# Antibody Fv design against a Clostridiales LysM protein

Target, a LysM peptidoglycan-binding domain-containing protein from a Clostridiales bacterium: MLEKRSAKFHRVEKGQTLADIAAYYSTSVYLLVKENGLKCPIFVGQVLIVPKERGNLYVVKEGDTKTLLCGSAERYEKLNGKSFYIGMRVLLQ

Starting Fv: VH: QVQLVESGGGVAQPGRSLRLSCAASGFTFVFSFMHWVRQAPGKGLEWVAGIEFEGGNAYYTDSVKGRFTISRDNSRSTLYLDINSLRAEDTAVYYCARVDINSDDSYFDLWGLGTLVTVSS VL: DIQVTQSPSSLSAFVGDRVTITCRASQGIDDDLNWYQQKPGRAPKLLISSASRLQRGVPSRFTASGSGTHFTLTISSLQPEDFATYYCQQAYNQSRWAFGGGTKVDIK

Folding the sequences together gives this model.
């Protein structure tokens, strides 16, 4: 359990989405896509590099700002990219 | 060829319902946050609704909340807008648009040609 | 909700004129402001993202700047193909996207 969550690589299993994999490793979908150069749908058996940046995942709520969550827009975007919307699961510092 | 093609527009009476469809091709549909944007004749652009990539949360502008439902079928690469309780102010060209998860910026980078909905008695 | 107010609503100009369009946001949106061009009967086309980033294929006579709540789009020397309607769009809160009211640029 703990060893899997700290793994550097992940083999895609049937039915997994990018959101599922990012949530499992406590990282962002943005970093998962970026680290692997993903252009196409993920497929069963594909080996993904798990991003080094891992931490607390948080679901964006009404009234949140990038600055309130991460200290600055720049810090937020380094971890999560340009996307920002209510209900988004984001990586905090 | 990367494109979005809307269909399902037409003339409808107030209080009726209509389903708009948007067929996507040439790109990875599940990586796209999909949107509907409308434009009344001679008026400006109005964002109407959006739905999260891979499927998830849906979002609406206040004037359509409770009447419109956005949905997607990822296996068919198709976006839908179910328009219920039609009002005269819903008369517009409806555009399908995307925001790609892989883009460095967030903007509507692909648009359809639009489908016209006319609400009249 | 984040509202954006665009001015002017219309303007008339000669070919070769310098024109400036202003967009104001109801709260700070960092640099998350886009500019679109729309010609009659066509879908909008992106010109500028992130307040100032010129899109590929967009002529260099288009420039934009701003951050926070005040943004501008400038066309340094208006060309015949630039007569269109221009929209700004707030891109910070992507649960509630919003466009400005538009600026129609007409030939004088």
């Amino acid at each position: 359990m703990l060893e899997k969550r700290s793994a550097k690589f992940h083999r895609v299993e049937k039915g997994q989405t990018l959101a599922d994999i990012a949530a499992y490793y406590s990282t962002s979908v943005y970093l998962l896509v970026k680290e692997n150069g993903l252009k196409c749908p993920i497929f069963v058996g594909q080996v993904l590099i798990v991003p080094k940046e891992r931490g607390n995942l948080y679901v964006v709520k009404e009234g949140d700002t990038k600055t309130l969550l991460c200290g600055s827009a720049e810090r937020y975007e380094k971890l999560n990219g340009k996307s920002f919307y209510i209900g988004m699961r984001v990586l905090l510092q | 060829q990367v494109q979005l093609v809307e269909s399902g527009g037409g003339v409808a009476q107030p209080g009726r319902s209509l389903r708009l469809s948007c067929a996507a091709s040439g790109f990875t549909f599940v990586f796209s946050f999909m949107h509907w944007v409308r434009q009344a004749p001679g008026k400006g652009l109005e964002w109407v609704a959006g739905i999260e990539f891979e499927g998830g949360n849906a979002y609406y502008t206040d004037s359509v909340k409770g009447r419109f439902t956005i949905s997607r079928d990822n296996s068919r690469s198709t976006l839908y807008l179910d328009i219920n309780s039609l009002r005269a102010e819903d008369t517009a060209v409806y555009y399908c648009a995307r925001v790609d998860i892989n883009s460095d910026d967030s903007y509507f980078d692909l648009w359809g040609l639009g489908t016209l909905v006319t609400v009249s008695s | 909700d984040i509202q954006v107010t665009q001015s002017p609503s219309s303007l008339s100009a000669f070919v070769g004129d310098r024109v400036t369009i202003t967009c104001r946001a109801s709260q700070g949106i960092d640099d998350d402001l886009n500019w679109y061009q729309q010609k009659p009967g066509r879908a909008p086309k992106l010109l500028i993202s992130s307040a100032s980033r010129l899109q590929r294929g967009v002529p260099s006579r288009f420039t934009a700047s701003g951050s926070g709540t005040h943004f501008t789009l400038t066309i340094s020397s208006l060309q015949p193909e630039d007569f269109a309607t221009y929209y700004c769009q707030q891109a910070y809160n992507q649960s509630r996207w919003a466009f400005g009211g538009g600026t129609k640029v007409d030939i004088k």

Numbering is sequential along each chain. Binder residues are marked VH or VL, and unmarked residues belong to the target. Every structure and binding outcome here was computed, and none was measured.

The site had two parts. VH covered a patch formed by Thr17 to Ala19, Val29, Val33 and the Leu38 to Pro41 loop. VL faced Thr65, Lys66 and Glu77, and shared the neighbouring Lys82 to Ile86 loop with VH.

Step 1. VL N93R, placed in the starting design, appeared highly unfavorable to predicted binding. VL Asn93 in CDR-L3 had only grazed Phe84, yet with a long, positive arginine there the complex could not be modelled reliably.

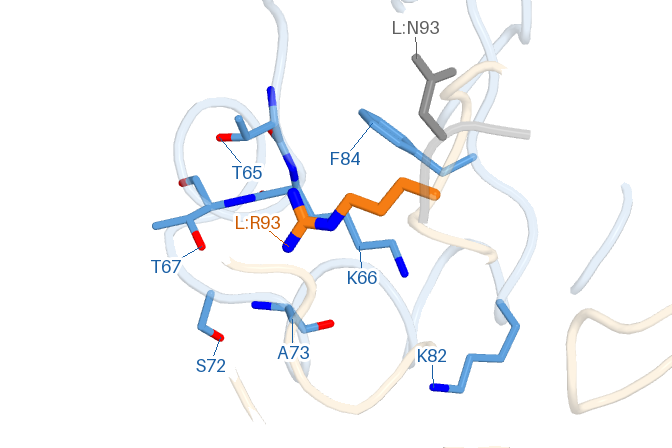
VL N93R overlaid on the earlier pose near Lys66, Lys82 and Phe84, with the old side chain gray, the new one orange and target residues blue. These views use one predicted model apiece and draw its polar contacts as dashes; the text goes by what most predictions agree on, which may be fewer bonds.

Step 2. Set against the running best, VL Q94L was far inferior in predicted binding. VL Gln94 had hydrogen-bonded to the Lys82 backbone, rested against Ser83 and paired backbone to backbone with Phe84. Leucine gave no dependable pose, perhaps because its side chain cannot hydrogen-bond.

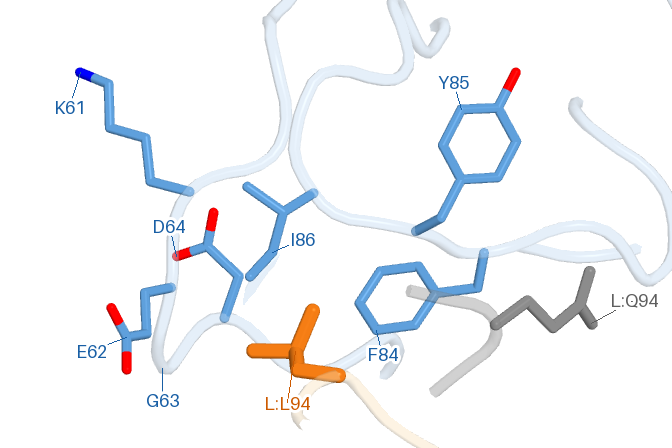
VL Q94L overlaid on the earlier pose, with Phe84, Tyr85 and Ile86.

Step 3. The computed verdict on VH N102E was much worse binding. VH Asn102 in CDR-H3 had hydrogen-bonded to the Leu38 backbone. Glutamate instead lay against Val33 and formed a salt bridge with Lys39, which may not have repaid the cost of placing a charge beside a nonpolar residue.

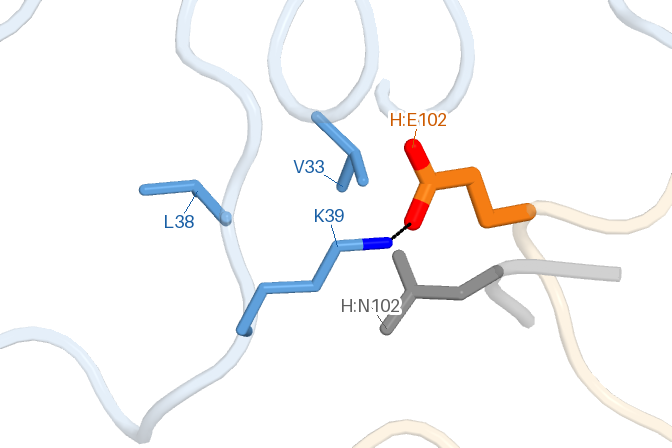
VH N102E with Val33, Leu38 and Lys39.

Step 4. VH F53V + VL Y92W seemed very unfavorable to modelled binding. VH Phe53 had covered Val29, while VL Tyr92 had contacted Thr65, Lys66 and Phe84 and hydrogen-bonded to the Lys66 backbone. No reliable complex emerged, and the effects of removing one ring and enlarging the other could not be separated.

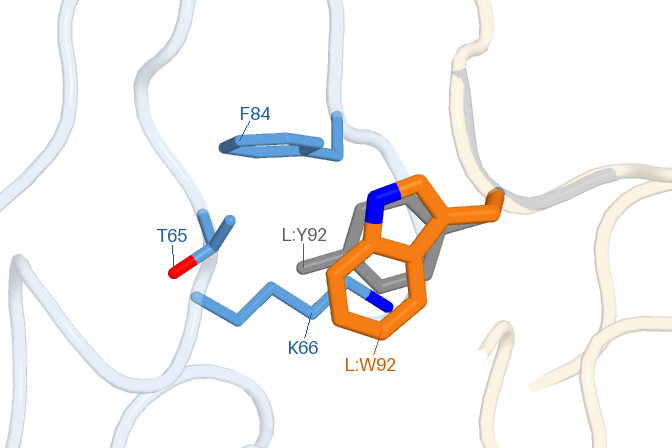
VL Y92W overlaid on the earlier pose, with Thr65, Lys66 and Phe84.

Step 5. VL N93A was predicted to bind far less well than the running best. Like arginine, the small alanine left the pose uncertain, so bulk alone was an unlikely cause. The faint Phe84 contact explained neither result, and VL Asn93 may instead help shape CDR-L3.

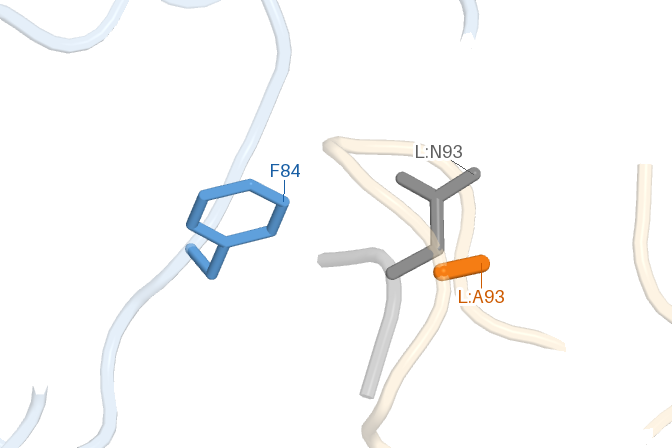
VL N93A beside Phe84.

Step 6. With VL D32N + VL S95N, predicted binding worsened sharply. VL Asp32 in CDR-L1 had formed salt bridges with Lys66 and Lys82, whereas the neutral asparagine hardly reached either. VL Asn95 kept serine's contacts with Ile86 and added Tyr85. Elsewhere, VL Ser50 gained a hydrogen bond to Lys82 and VL Tyr92 lost its packing against Lys66. The missing salt bridges were a plausible cost, but this step did not isolate them.

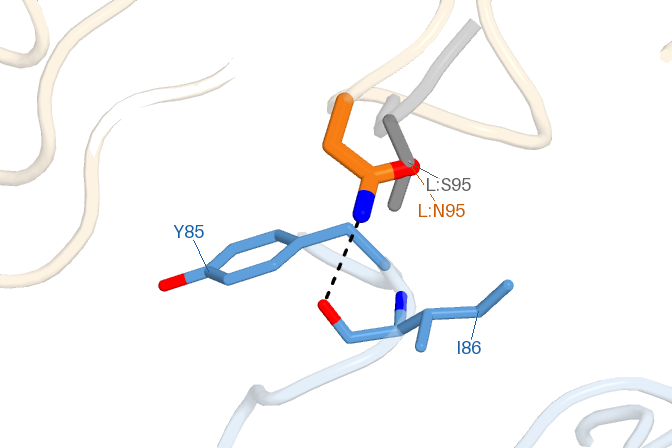
VL S95N with Tyr85 and Ile86.

Step 7. In the running best, VH D105Y appeared strongly unfavorable to computed binding. VH Asp105 in CDR-H3 had only brushed Lys82, and the tyrosine variant could not be placed with confidence. Crowding or a lost attraction to the lysine was possible, but so slight a contact settled little.

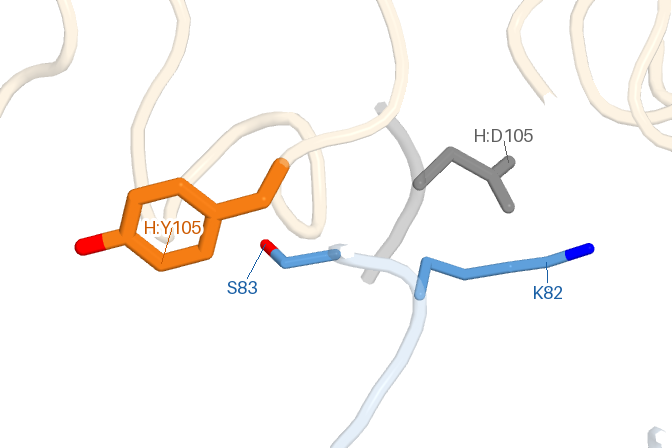
VH D105Y overlaid on the earlier pose, with Lys82 and Ser83.

Step 8. Compared with the running best, VH F31L + VH N102S was superior in predicted binding, and both mutations were carried forward. VH Phe31 in CDR-H1 had lain against Leu18 and Cys40, and leucine met Leu18 and Lys39. VH Ser102 gave up the hydrogen bond to the Leu38 backbone and only skimmed Val33 and Leu38. Smaller side chains may have let VH settle more comfortably on this patch, though neither mutation was tested alone.

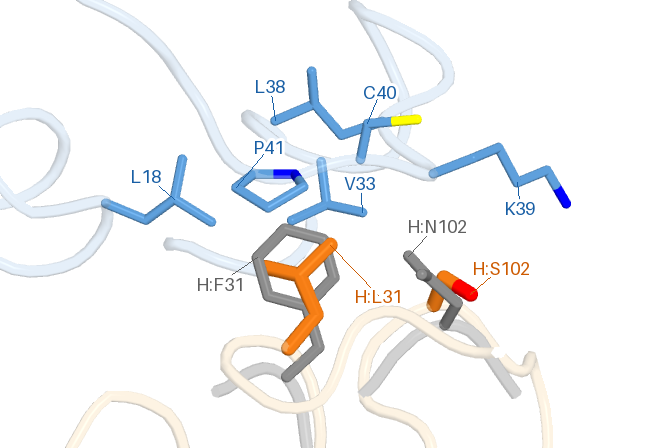
VH F31L + VH N102S with Leu18, Val33 and Leu38 to Pro41.

Step 9. The verdict on VH T28Y + VH E54I was a large drop in predicted binding. In CDR-H1, VH Tyr28 lay along Lys39, Cys40 and Pro41 without threonine's hydrogen bond to the Lys39 backbone. In CDR-H2, VH Glu54 had contacted Thr17 and Leu18 and hydrogen-bonded to the backbone of Leu18 and Ala19, while isoleucine merely touched Ala19. VH Tyr59 also lost its packing against Ile86. A carboxylate suits the exposed amides at the start of a helix, so its removal may have contributed.

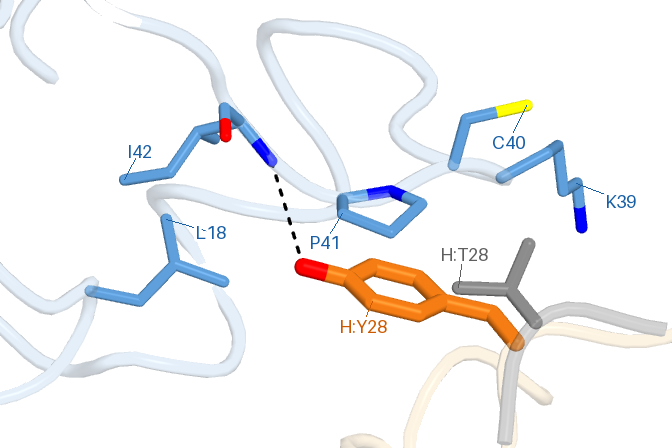
VH T28Y with Lys39, Cys40 and Pro41.

Step 10. VH T28S + VL S50R seemed highly unfavorable to predicted binding. VH Ser28 retained only the Cys40 contact. In CDR-L2, where serine had scarcely met Lys82, VL Arg50 bridged to Glu77 but pressed its positive charge against that lysine. VL Asp31 lost its salt bridge to Lys82 and VH Tyr59 its packing against Ile86, although VH Leu31 gained Leu38 and Cys40. Disturbed charge pairing around Lys82 was one possible cause.

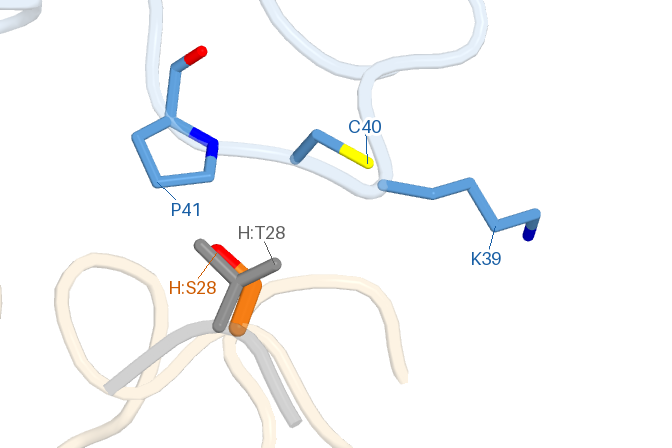
VH T28S with Lys39, Cys40 and Pro41.

Step 11. VH S102H + VL Y92F fell far below the running best in modelled binding. Histidine added bulk near Val33 and Leu38, and phenylalanine removed the hydroxyl from a residue that had hydrogen-bonded to the Lys66 backbone. Either could have mattered, and there was no trustworthy pose to inspect.

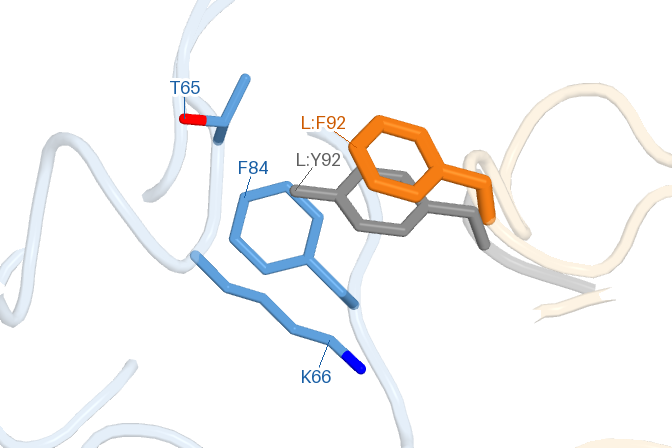
VL Y92F with Thr65, Lys66 and Phe84.

Step 12. For VL Q94T, computed binding worsened greatly. The pose was uncertain, as it had been with leucine. Threonine is polar but short, which suggested that the bond to the Lys82 backbone needed glutamine's reach as well as its polarity.

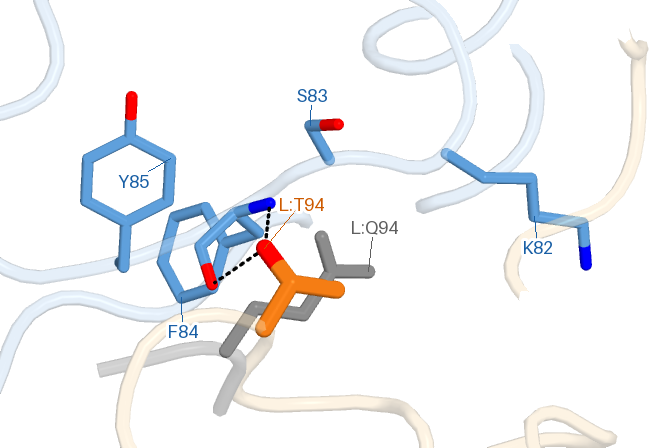
VL Q94T with Lys82 to Tyr85.

Step 13. VL S95N, placed alone in the running best, appeared very unfavorable to predicted binding. Asparagine again kept serine's packing and backbone hydrogen bond at Ile86 and added Tyr85, but VH Tyr59 no longer packed against Ile86. The larger residue may have crowded the spot where VH and VL meet the target. This result also meant that step 6 could not be blamed on VL D32N alone.

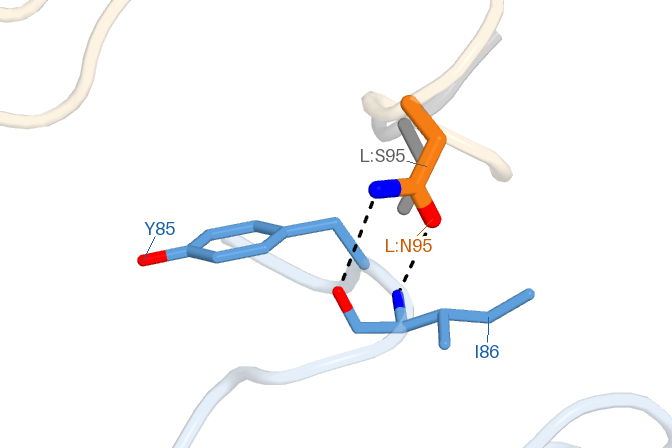
VL S95N beside Tyr85 and Ile86.

Step 14. Against the running best, VL Y92R was far inferior in expected binding. Arginine made only glancing contact with Thr67 and Phe84, losing tyrosine's packing against Lys66 and Phe84 and its backbone hydrogen bond. A flexible cation was probably a poor substitute for a ring beside a lysine and a phenylalanine.

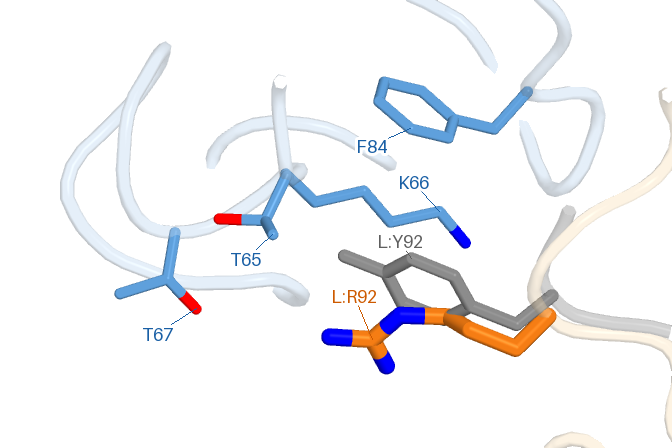
VL Y92R with Thr65, Lys66, Thr67 and Phe84.

Step 15. The modelled verdict on VH Y59I + VL Q94M was much weaker binding. VH Tyr59 in CDR-H2 had lain against Tyr85 and Ile86 and hydrogen-bonded to the Ile86 backbone, while isoleucine hardly reached Ile86. VL Met94 kept the Ser83 contact and the backbone pairing with Phe84, and added Tyr85, but lost the bond to Lys82. Gains elsewhere, including a hydrogen bond from VH Asn57 to the Gly87 backbone, apparently did not compensate.

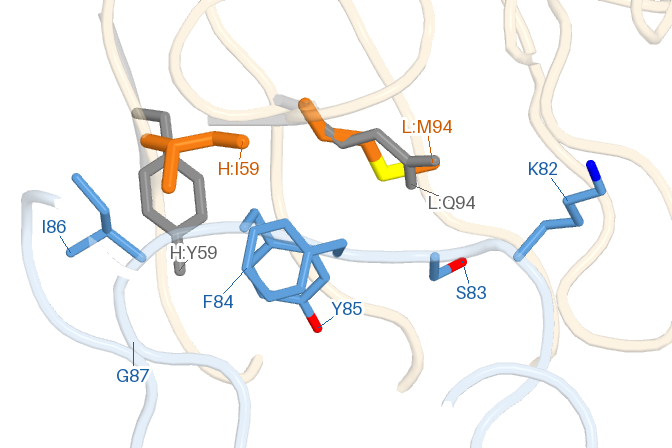
VH Y59I + VL Q94M with Lys82 to Gly87.

Step 16. VH F33M + VH S106W seemed strongly unfavorable to computed binding. VH Phe33 had rested against Tyr85, and VH Ser106 had sat at the fringe of Lys82 and Ser83. No reliable pose was found, which could reflect the lost aromatic contact, crowding by tryptophan, or both.

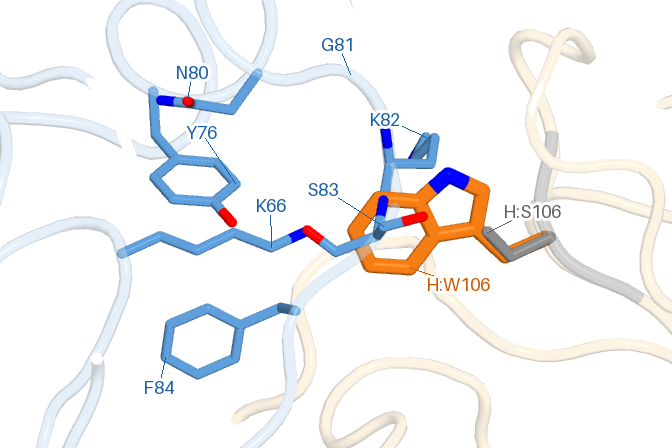
VH S106W overlaid on the earlier pose, with Lys82, Ser83 and Phe84.

Step 17. VH T28A was superior to the running best in predicted binding and was kept. Alanine lost threonine's hydrogen bond to the Lys39 backbone but stayed against Cys40 and Pro41. VH Leu31 gained contact with Cys40, and VH Ile101 with Val33. The small side chain may have allowed closer packing nearby that outweighed the lost bond.

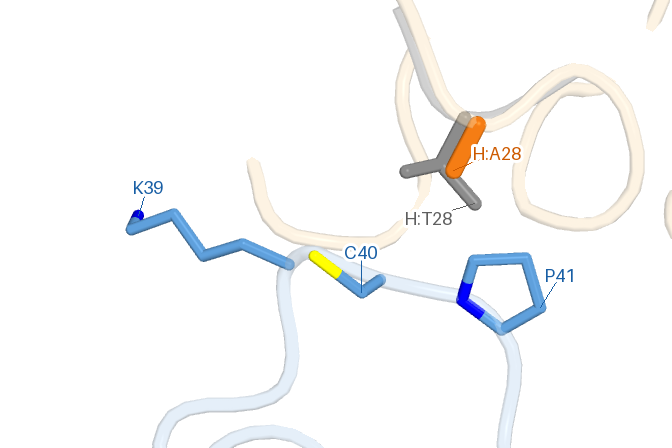
VH T28A with Lys39, Cys40 and Pro41.

The best design overall carried VH T28A + VH F31L + VH N102S. Its interface was modelled with confidence, and its predicted binding was far better than that of the starting Fv.

Final Fv: VH: QVQLVESGGGVAQPGRSLRLSCAASGFAFVLSFMHWVRQAPGKGLEWVAGIEFEGGNAYYTDSVKGRFTISRDNSRSTLYLDINSLRAEDTAVYYCARVDISSDDSYFDLWGLGTLVTVSS VL: DIQVTQSPSSLSAFVGDRVTITCRASQGIDDDLNWYQQKPGRAPKLLISSASRLQRGVPSRFTASGSGTHFTLTISSLQPEDFATYYCQQAYNQSRWAFGGGTKVDIK

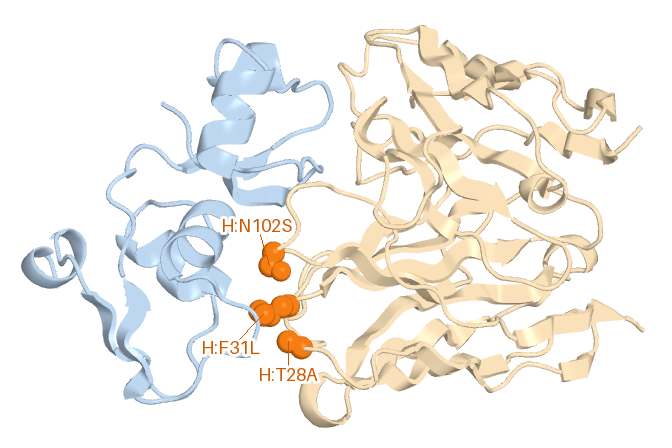
The whole final complex, with the target pale blue, the binder pale orange and the side chains changed from the start as orange spheres.

Along Val33 and the Leu38 to Pro41 loop, the predictions favored modest, uncharged side chains: alanine at VH 28, and leucine at VH 31 together with serine at VH 102. The starting hydrogen bonds to this loop's backbone were dispensable. Nearby, the best design retained VH Phe53 on Val29 and VH Glu54 at the Leu18 and Ala19 backbone, though each was changed only alongside another mutation.

Around Lys66 and the Lys82 to Ile86 loop, the predictions favored the original CDR-L3: the aromatic VL Tyr92, the possibly structural VL Asn93, the long, polar VL Gln94 and the small VL Ser95. Paired mutations gave less direct support to the rings of VH Phe33 and VH Tyr59 at Tyr85 and to the acidic VL Asp32 between the lysines. The predictions argued against a charge at VH 102 and, less firmly, against large aromatics at VH 105 or VH 106 and a cation beside Lys82. An added salt bridge or contact was not enough by itself to improve predicted binding.